Reading an antibody interface with a YlxR family protein

The target is a YlxR family protein from Actinomycetes, possibly a single domain of it: MSTVVRTCIGCRERAAKIALVRVVSVPVNNSFELLVDQAGTQLGRGAYIHPAEQCLKAAITRKAFGRALRIEGRVNADALEVWLQQQRPGTHDQVESP

The starting binder is an antibody Fv, numbered sequentially along each chain: VH: QVQLVESGAEVKKPGSSVKVSCKASGGNFNDYVFSWVRQAPGQGPEWMGGIVPLFDQAKYAPKFQGRVTITADDFAGTVYMELSSLRSEDTAMYYCAKKNLVGKIKALDVWGKGTTVTVSS VL: QSVLTQPPSVSAAPGQKVTISCSGSSSNIGRYNFSWYQQLPGTAPKLLIYDNNKRPSGIPDRFSGSKSGTSATLGITGLQTGDEADYYCGTPGGSPLFDVVFGGGTKLTVL

Structure prediction before any mutation:
């Protein structure tokens, strides 16, 4: 049985796609907002990340979303950070990093 | 061309709650970000919070955090704002307004006419 | 005190021009595109200017906007008695998807 695998943009580890959340960007004002595409239905380029604070912080610190989503301009993670704070750790899958 | 219509004026006692609705018609509801903005007599507008119905995500101004809840029903094309623990300072005109999630203008380009909430003892 | 500072009032005669200023900081006007809103007596605010200098459909070109550093300016030429209103600048305060911070407002009187 094949499993769809993606790389977490935060920790750079490969994981089953179902263990990750898809992140897309939308233009807002003069910048771009990162949003969780829960249903996987939004058009355009996406990036995948573990729903974990350490992965989000790593991706933000390295400005990885801008590169992965090919964004020309500022990237705002406010909505993504709020979304993560509303989730339990390991929302549907607990992923332990070594 | 979307139009926004708030529910009717309300008179409330201190300590109670109010829930105001905003019916959006004539556009694509999930293309918008809705805001609730209030304006006390003699003062300027004050953003209370907003919601992105497509992603079911709301955010509130710190001043109202814990007292305000904003929800959306995309089937009904309606946004709701509930403000609890009312005080006399909450007496104001309450507006719903929208900007585009999808679309060119990213400022509050459509406003309702507003609805008055009066809190009197 | 509002985060965005506007003069409380301005006045000019019909046919003349005025400017209305809005002073912010590097965390708001210096970072984000701003807007101007007109509020005629007894009505809701109406968007006049977005993205610093653009007019929505239906706004006449005698209304203009500009930005310099952390300051915004609304220009109105050919003043009409119907322009008598309160004017508010607005910009994101840190959450551009959701929020707007408004200035304290400027009352324009047309004498």
């Amino acid at each position: 049985m094949s499993t769809v695998v993606r790389t977490c943009i935060g920790c750079r580890e490969r994981a089953a796609k179902i263990a990750l959340v898809r992140v897309v960007s939308v233009p807002v004002n003069n910048s771009f907002e990162l949003l969780v595409d829960q249903a996987g239905t939004q058009l355009g380029r996406g990036a995948y990340i573990h729903p974990a604070e350490q992965c989000l912080k790593a991706a933000i610190t390295r400005k990885a979303f801008g590169r992965a989503l090919r964004i020309e301009g500022r990237v705002n993670a406010d909505a993504l950070e709020v979304w993560l704070q509303q989730q339990r750790p390991g929302t549907h899958d607990q992923v332990e990093s070594p | 061309q979307v139009q926004l219509v708030e529910s009717g004026a309300e008179v409330k006692k201190p300590g109670s709650s109010v829930k105001v609705s905003c019916k959006a018609s004539g556009g694509n509801f999930n293309d918008y970000v809705f805001s609730w903005v209030r304006q006390a007599p003699g003062q300027g507008p004050e953003w209370m919070g907003g919601i992105v119905p497509l992603f079911d995500q709301a955010k509130y101004a710190p001043k109202f955090q814990g007292r305000v809840t904003i929800t959306a029903d995309d089937f009904a094309g309606t946004v709701y704002m509930e403000l609890s623990s009312l005080r006399s300072e909450d007496t104001a005109m309450y507006y719903c307004a929208k900007k585009n999630l999808v679309g060119k203008i990213k400022a509050l380009d459509v406003w309702g006419k507003g609805t008055t909430v009066t809190v009197s003892s | 005190q509002s985060v965005l500072t506007q003069p409380p009032s301005v006045s000019a005669a019909p046919g003349q021009k005025v400017t209305i200023s809005c002073s912010g900081s590097s965390s708001n006007i210096g970072r984000y595109n701003f807007s101007w809103y007109q509020q005629l007596p007894g009505t809701a605010p109406k968007l006049l200017i977005y993205d610093n200098n653009k007019r929505p459909s239906g706004i006449p070109d005698r209304f203009s906007g500009s930005k310099s550093g952390t300051s915004a300016t609304l220009g109105i030429t050919g003043l009409q008695t119907g322009d008598e209103a309160d004017y508010y600048c607005g910009t994101p305060g840190g959450s551009p998807l959701f929020d707007v911070v408004f200035g304290g407002g400027t009352k324009l009187t047309v004498l």

The site on the target includes strand residues Val26 to Val28, Leu35 and Val36, loop residues Asn29, Asn30, Gln42, Arg74 and Asn76, and a helical stretch from Asp78 to Gln86. All structures and binding outcomes here come from computation, not experiment. Each mutant is built on the incumbent, the best design so far, and compared with it.

Take light-chain Tyr32Leu with Asn33Asp: better binder, worse binder, or equivalent? Far worse, by prediction. In the incumbent, light-chain Tyr32 only grazes target Asn29, Asn30 and Arg74, while light-chain Asn33 hydrogen-bonds through its backbone to Asn29 and rests against Asn30. The mutant loses a ring, gains a negative charge and has no reliable bound arrangement. We cannot say which change is responsible, and neither is kept.

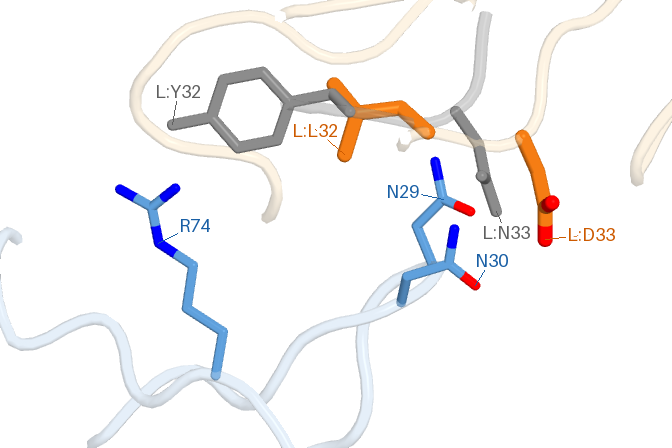
Light-chain Tyr32Leu and Asn33Asp near target Asn29, Asn30 and Arg74, with old side chains gray, new ones orange and target residues blue. Only one of the repeated predictions is pictured each time, with dashes for its possible hydrogen bonds; the text goes by what most predictions agree on, which may be fewer bonds.

If heavy-chain Leu54Gly went into the binder, would the complex be more or less stable? More stable, the prediction says. This CDR-H2 position hardly reaches target Gln42, whether as leucine or glycine, so the contacts do not explain the gain. Glycine may let the loop settle more comfortably, but that is conjecture. This mutant becomes the incumbent.

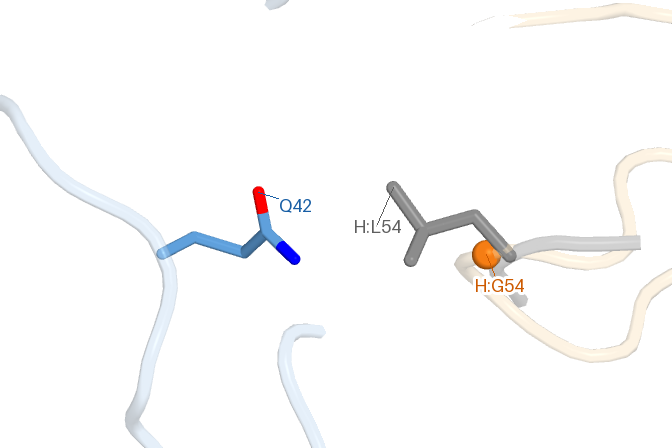
Heavy-chain Leu54Gly beside target Gln42.

Is light-chain Arg31Tyr with Ser95Asn tolerated without loss of affinity? No, predicted affinity falls sharply. Light-chain Arg31 makes backbone hydrogen bonds to target Asn30 and Arg74 and lies against Arg74, while light-chain Ser95 hydrogen-bonds to target Asp78. With both replaced, no trustworthy complex emerges. This pair alone cannot apportion the blame, and the incumbent stands.

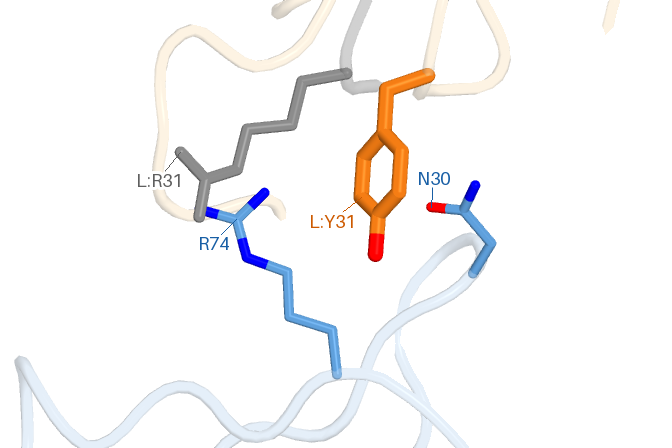
Light-chain Arg31Tyr with target Asn30 and Arg74.

Now evaluate light-chain Ser95Leu alone: better, worse, or equivalent? A far worse binder is predicted. Serine in this CDR-L3 position offers a small hydroxyl to target Asp78. Leucine cannot donate that hydrogen bond and would put a bulky, greasy group beside a carboxylate. That probably explains why no convincing placement is found, and serine stays.

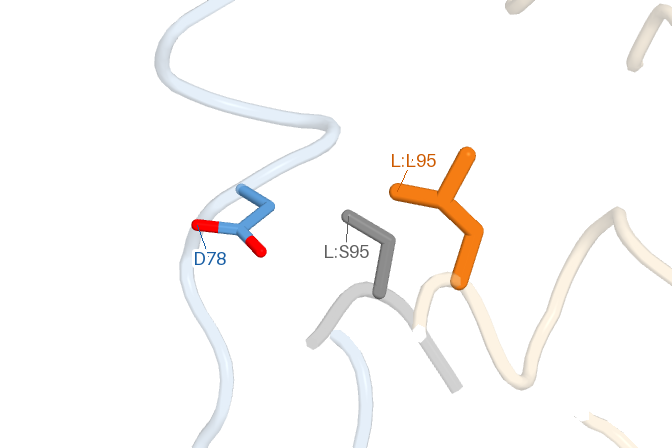
Light-chain Ser95Leu beside target Asp78.

Would light-chain Asn33Gly make the complex more or less stable? Much less stable, as modelled. The asparagine's hydrogen bond to target Asn29 uses backbone, which glycine still has, yet the mutant finds no dependable fit. Presumably the side chain matters too, by lying against target Asn30 or by restraining CDR-L1. The change is dropped.

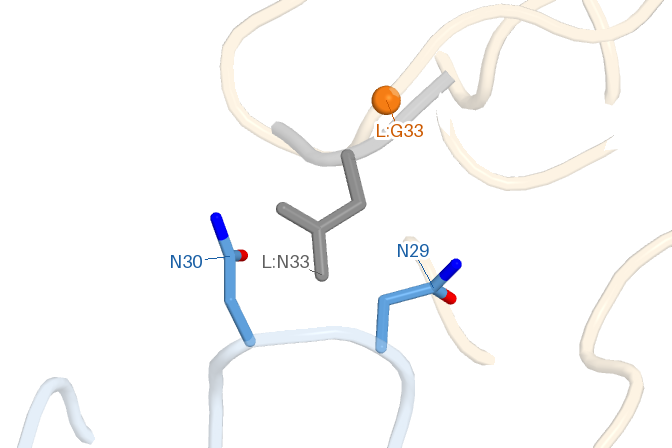
Light-chain Asn33Gly with target Asn29 and Asn30.

Is light-chain Asn33Tyr tolerated? Yes, with predicted affinity about unchanged. Tyrosine preserves the backbone bond to target Asn29 and the contact with Asn30. It also leans on Asn29, as light-chain Tyr32 now does. The position evidently has room for a ring, but extra contact brings no clear advantage, so the incumbent keeps asparagine.

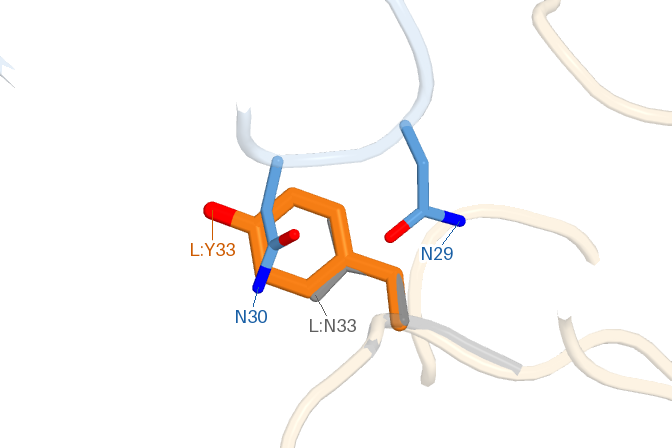
Light-chain Asn33Tyr with target Asn29 and Asn30.

How does light-chain Arg31Tyr fare by itself: better, worse, or equivalent? Far worse, by prediction. Tyrosine retains the backbone bond to target Asn30 and nestles against it, but loses Arg74, and the binder shifts. Heavy-chain Gln57 leaves target Ala79 for Leu35 and Val36, and heavy-chain Lys106 loses its hydrogen bond to the backbone of target Pro27. Despite facing a like charge, light-chain Arg31 seems to help position the whole Fv, and it stays.

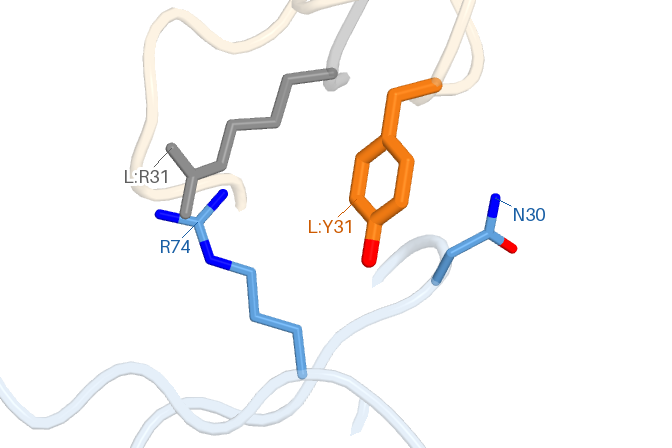
Light-chain Arg31Tyr, as a lone change, with target Asn30 and Arg74.

With light-chain Phe98Tyr, would the complex be more or less stable? The predicted complex is much less stable. The phenylalanine sits against target Ala79, and adding just a hydroxyl leaves no credible binding geometry. A likely reading is that this snug, nonpolar spot has neither room nor a partner for a polar group. Phenylalanine is retained.

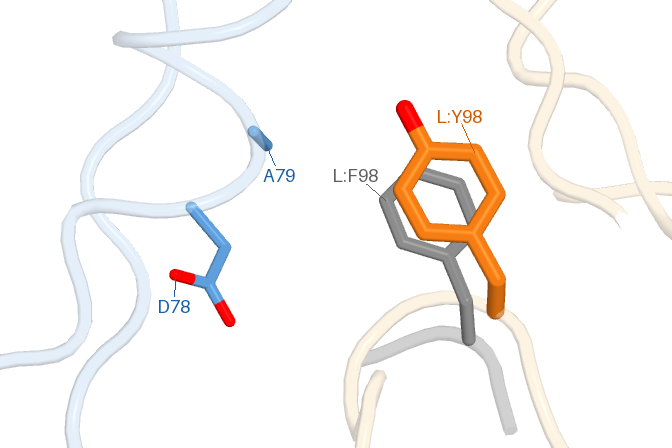
Light-chain Phe98Tyr near target Asp78 and Ala79.

Can the binder take light-chain Arg31Asn without losing affinity? No, the predicted loss is large. Asparagine removes the positive charge beside target Arg74, which sounds helpful, but no reliable complex forms in the model. Arginines can stack despite their charges, and perhaps neither asparagine nor tyrosine reproduces that long, flat contact. The incumbent holds.

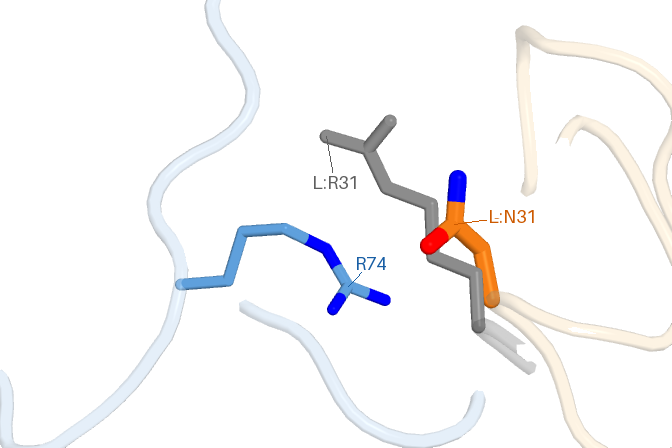
Light-chain Arg31Asn beside target Arg74.

Evaluate heavy-chain Gln57Leu with Val102Ile: better binder, worse binder, or equivalent? Better, by prediction. In the incumbent, heavy-chain Gln57 hydrogen-bonds to the backbone of target Ala79 and touches Ala79 and Trp83. Leucine gives up the bond but covers Ala79, Val82 and Trp83, a hydrophobic helix face. Heavy-chain Asp56 gains a backbone hydrogen bond to target Gln86, while heavy-chain Phe55 and Lys106 lose contact with target Val24 and Asn29, respectively.

Heavy-chain position 102 makes no lasting target contact before or after. That makes leucine the more visible explanation, but the changes are not tested separately. Both enter the new incumbent.

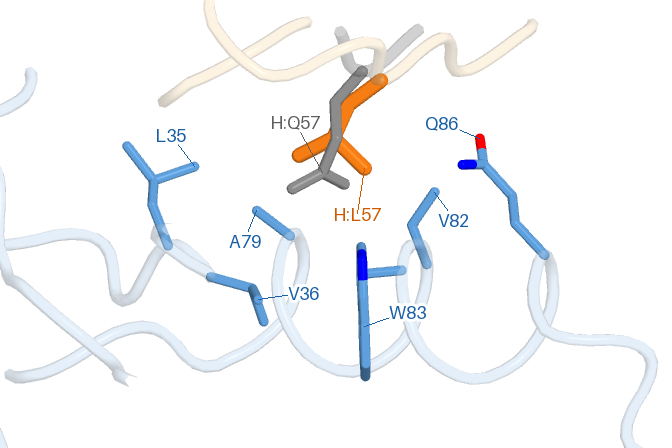
Heavy-chain Gln57Leu with target Ala79, Val82, Trp83 and neighbouring residues.

If heavy-chain Leu57Met went in next, would stability rise or fall? It is predicted to fall. Methionine covers the same target Ala79, Val82 and Trp83, and heavy-chain Phe55 regains target Val24. However, heavy-chain Asp56 loses its bond to target Gln86, and heavy-chain Lys59 no longer rests on target Asp78. Branched leucine may seat the loop better than flexible methionine does, and it remains.

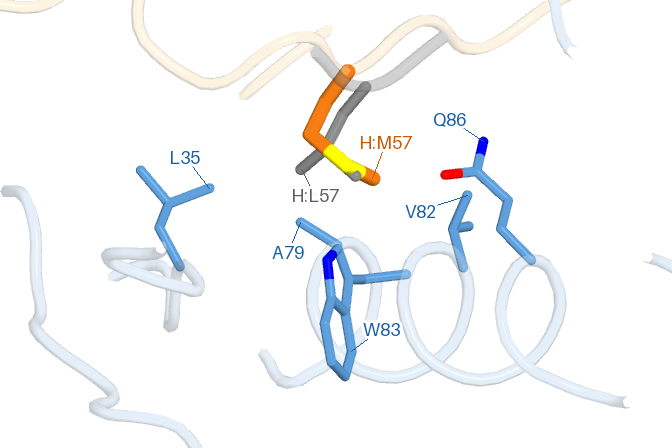
Heavy-chain Leu57Met with target Ala79, Val82, Trp83 and Gln86.

Is heavy-chain Leu57Ala with light-chain Asn33Gly tolerated? No, expected affinity drops steeply. The changes trim side chains that meet the target's helix and its Asn30, and no convincing bound structure results. The glycine was already very damaging alone, so we learn little about alanine. Neither is carried forward.

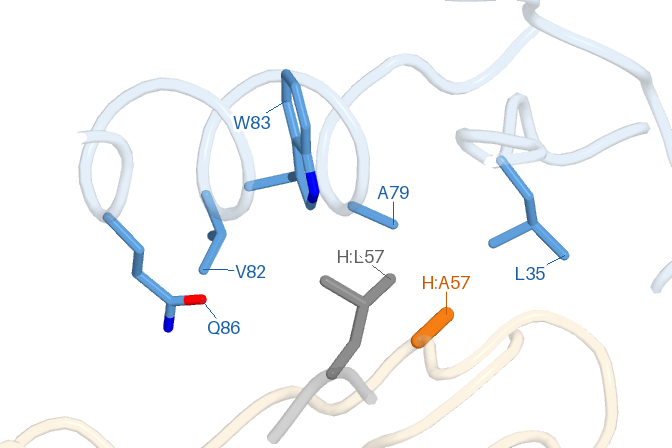
Heavy-chain Leu57Ala with target Ala79, Val82 and Trp83.

Consider heavy-chain Phe55Ile with light-chain Asn33Gln: better, worse, or equivalent? Worse, the prediction says. The phenylalanine lies against target Leu35, Val36 and Gln42, whereas isoleucine only brushes Leu35, Val36 and Gln38. The glutamine preserves asparagine's contacts with target Asn29 and Asn30.

Elsewhere, heavy-chain Leu101 and Lys106 gain packing against target Leu35 and Pro27, respectively, while light-chain Pro96 loses target Asn76. The missing ring is a plausible cause, though it is not isolated. The incumbent is unchanged.

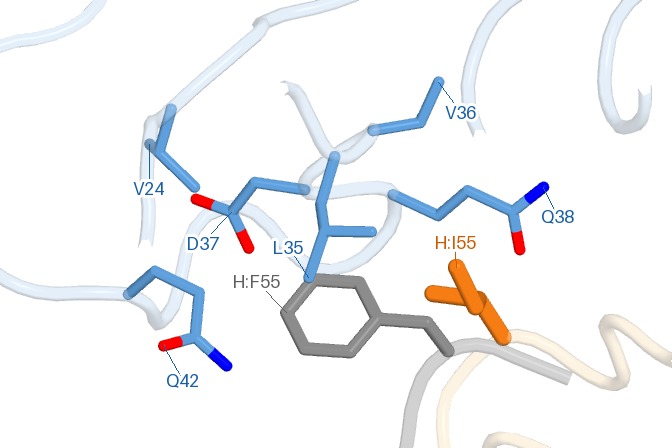
Heavy-chain Phe55Ile near target Leu35, Val36, Gln38 and Gln42.

Would light-chain Arg31Gly with Pro96Lys leave the complex more or less stable? Far less stable, as computed. Glycine removes the side chain that meets target Arg74, and lysine replaces a rigid proline tucked against target Val28 and Asn76. No dependable placement remains. Other replacements of light-chain Arg31 were very costly alone, so lysine's share is unknown. Both changes are discarded.

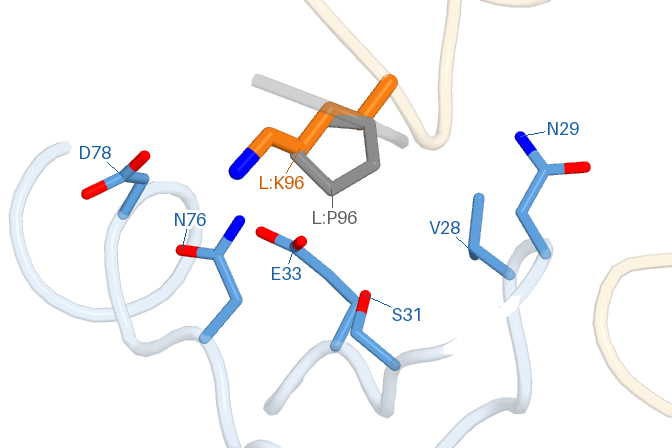
Light-chain Pro96Lys near target Val28, Asn76 and surrounding residues.

Is heavy-chain Ala58His tolerated without loss of affinity? Yes, predicted affinity is about the same. Alanine scarcely reaches target Val82 and Gln86, whereas histidine presses against Gln86 and hydrogen-bonds to it through both backbone and side chain. Meanwhile, heavy-chain Leu57 and light-chain Phe98 lose target Ala79, and heavy-chain Lys59 loses its packing on target Asp78. The gains and losses seem to cancel, so alanine stays.

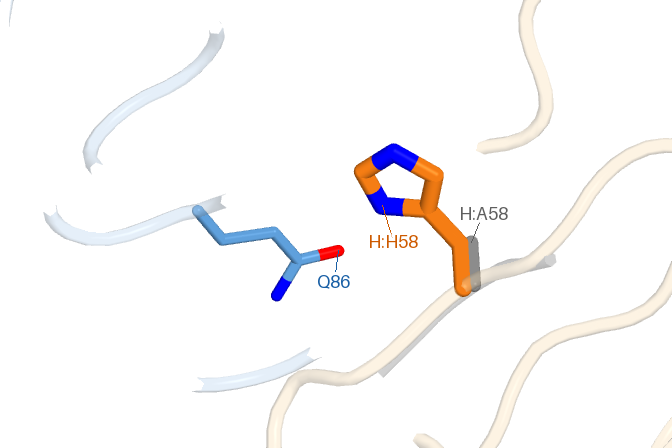
Heavy-chain Ala58His beside target Gln86.

The best design overall carries heavy-chain Leu54Gly, Gln57Leu and Val102Ile, with the light chain untouched. It is predicted to bind far better than the start, through a confidently modelled interface.

Its sequence is: VH: QVQLVESGAEVKKPGSSVKVSCKASGGNFNDYVFSWVRQAPGQGPEWMGGIVPGFDLAKYAPKFQGRVTITADDFAGTVYMELSSLRSEDTAMYYCAKKNLIGKIKALDVWGKGTTVTVSS VL: QSVLTQPPSVSAAPGQKVTISCSGSSSNIGRYNFSWYQQLPGTAPKLLIYDNNKRPSGIPDRFSGSKSGTSATLGITGLQTGDEADYYCGTPGGSPLFDVVFGGGTKLTVL

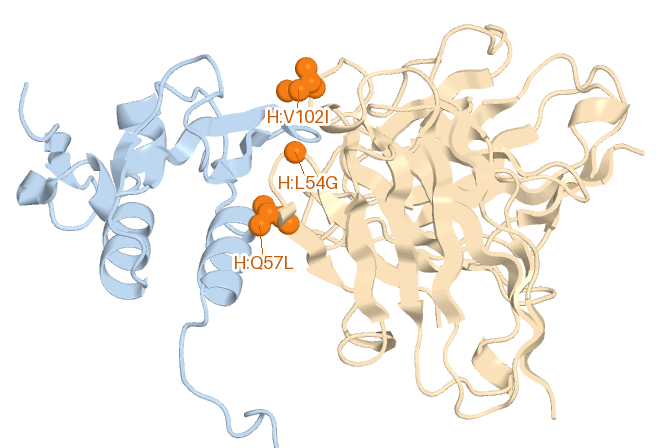
The whole final complex, with the target pale blue, the binder pale orange and side chains that differ from the start as orange spheres.

So what does this target want? In the heavy chain, the predictions favor leucine at 57 on target Ala79, Val82 and Trp83, probably an aromatic ring at 55 over target Leu35 and Val36, and glycine rather than leucine at 54. In the final model, heavy-chain Asp56 bonds to target Gln86, Lys59 forms a salt bridge with target Asp78, and Lys106 bonds to the backbone of target Pro27, though none of these is varied.

In the light chain, the predictions favor arginine at 31 against target Arg74, asparagine or tyrosine at 33 against target Asn29 and Asn30, serine at 95 for target Asp78, and phenylalanine at 98 on target Ala79. Light-chain Tyr32, Pro92, Pro96 and Leu97 complete the contact around target Val28 and Asn29.

The predictions argue against glycine at light-chain 33, leucine at light-chain 95, an added hydroxyl at light-chain 98 and methionine at heavy-chain 57. They also caution against replacing light-chain Arg31 merely because it faces a like charge, and against assuming that a new contact helps before checking what it displaces.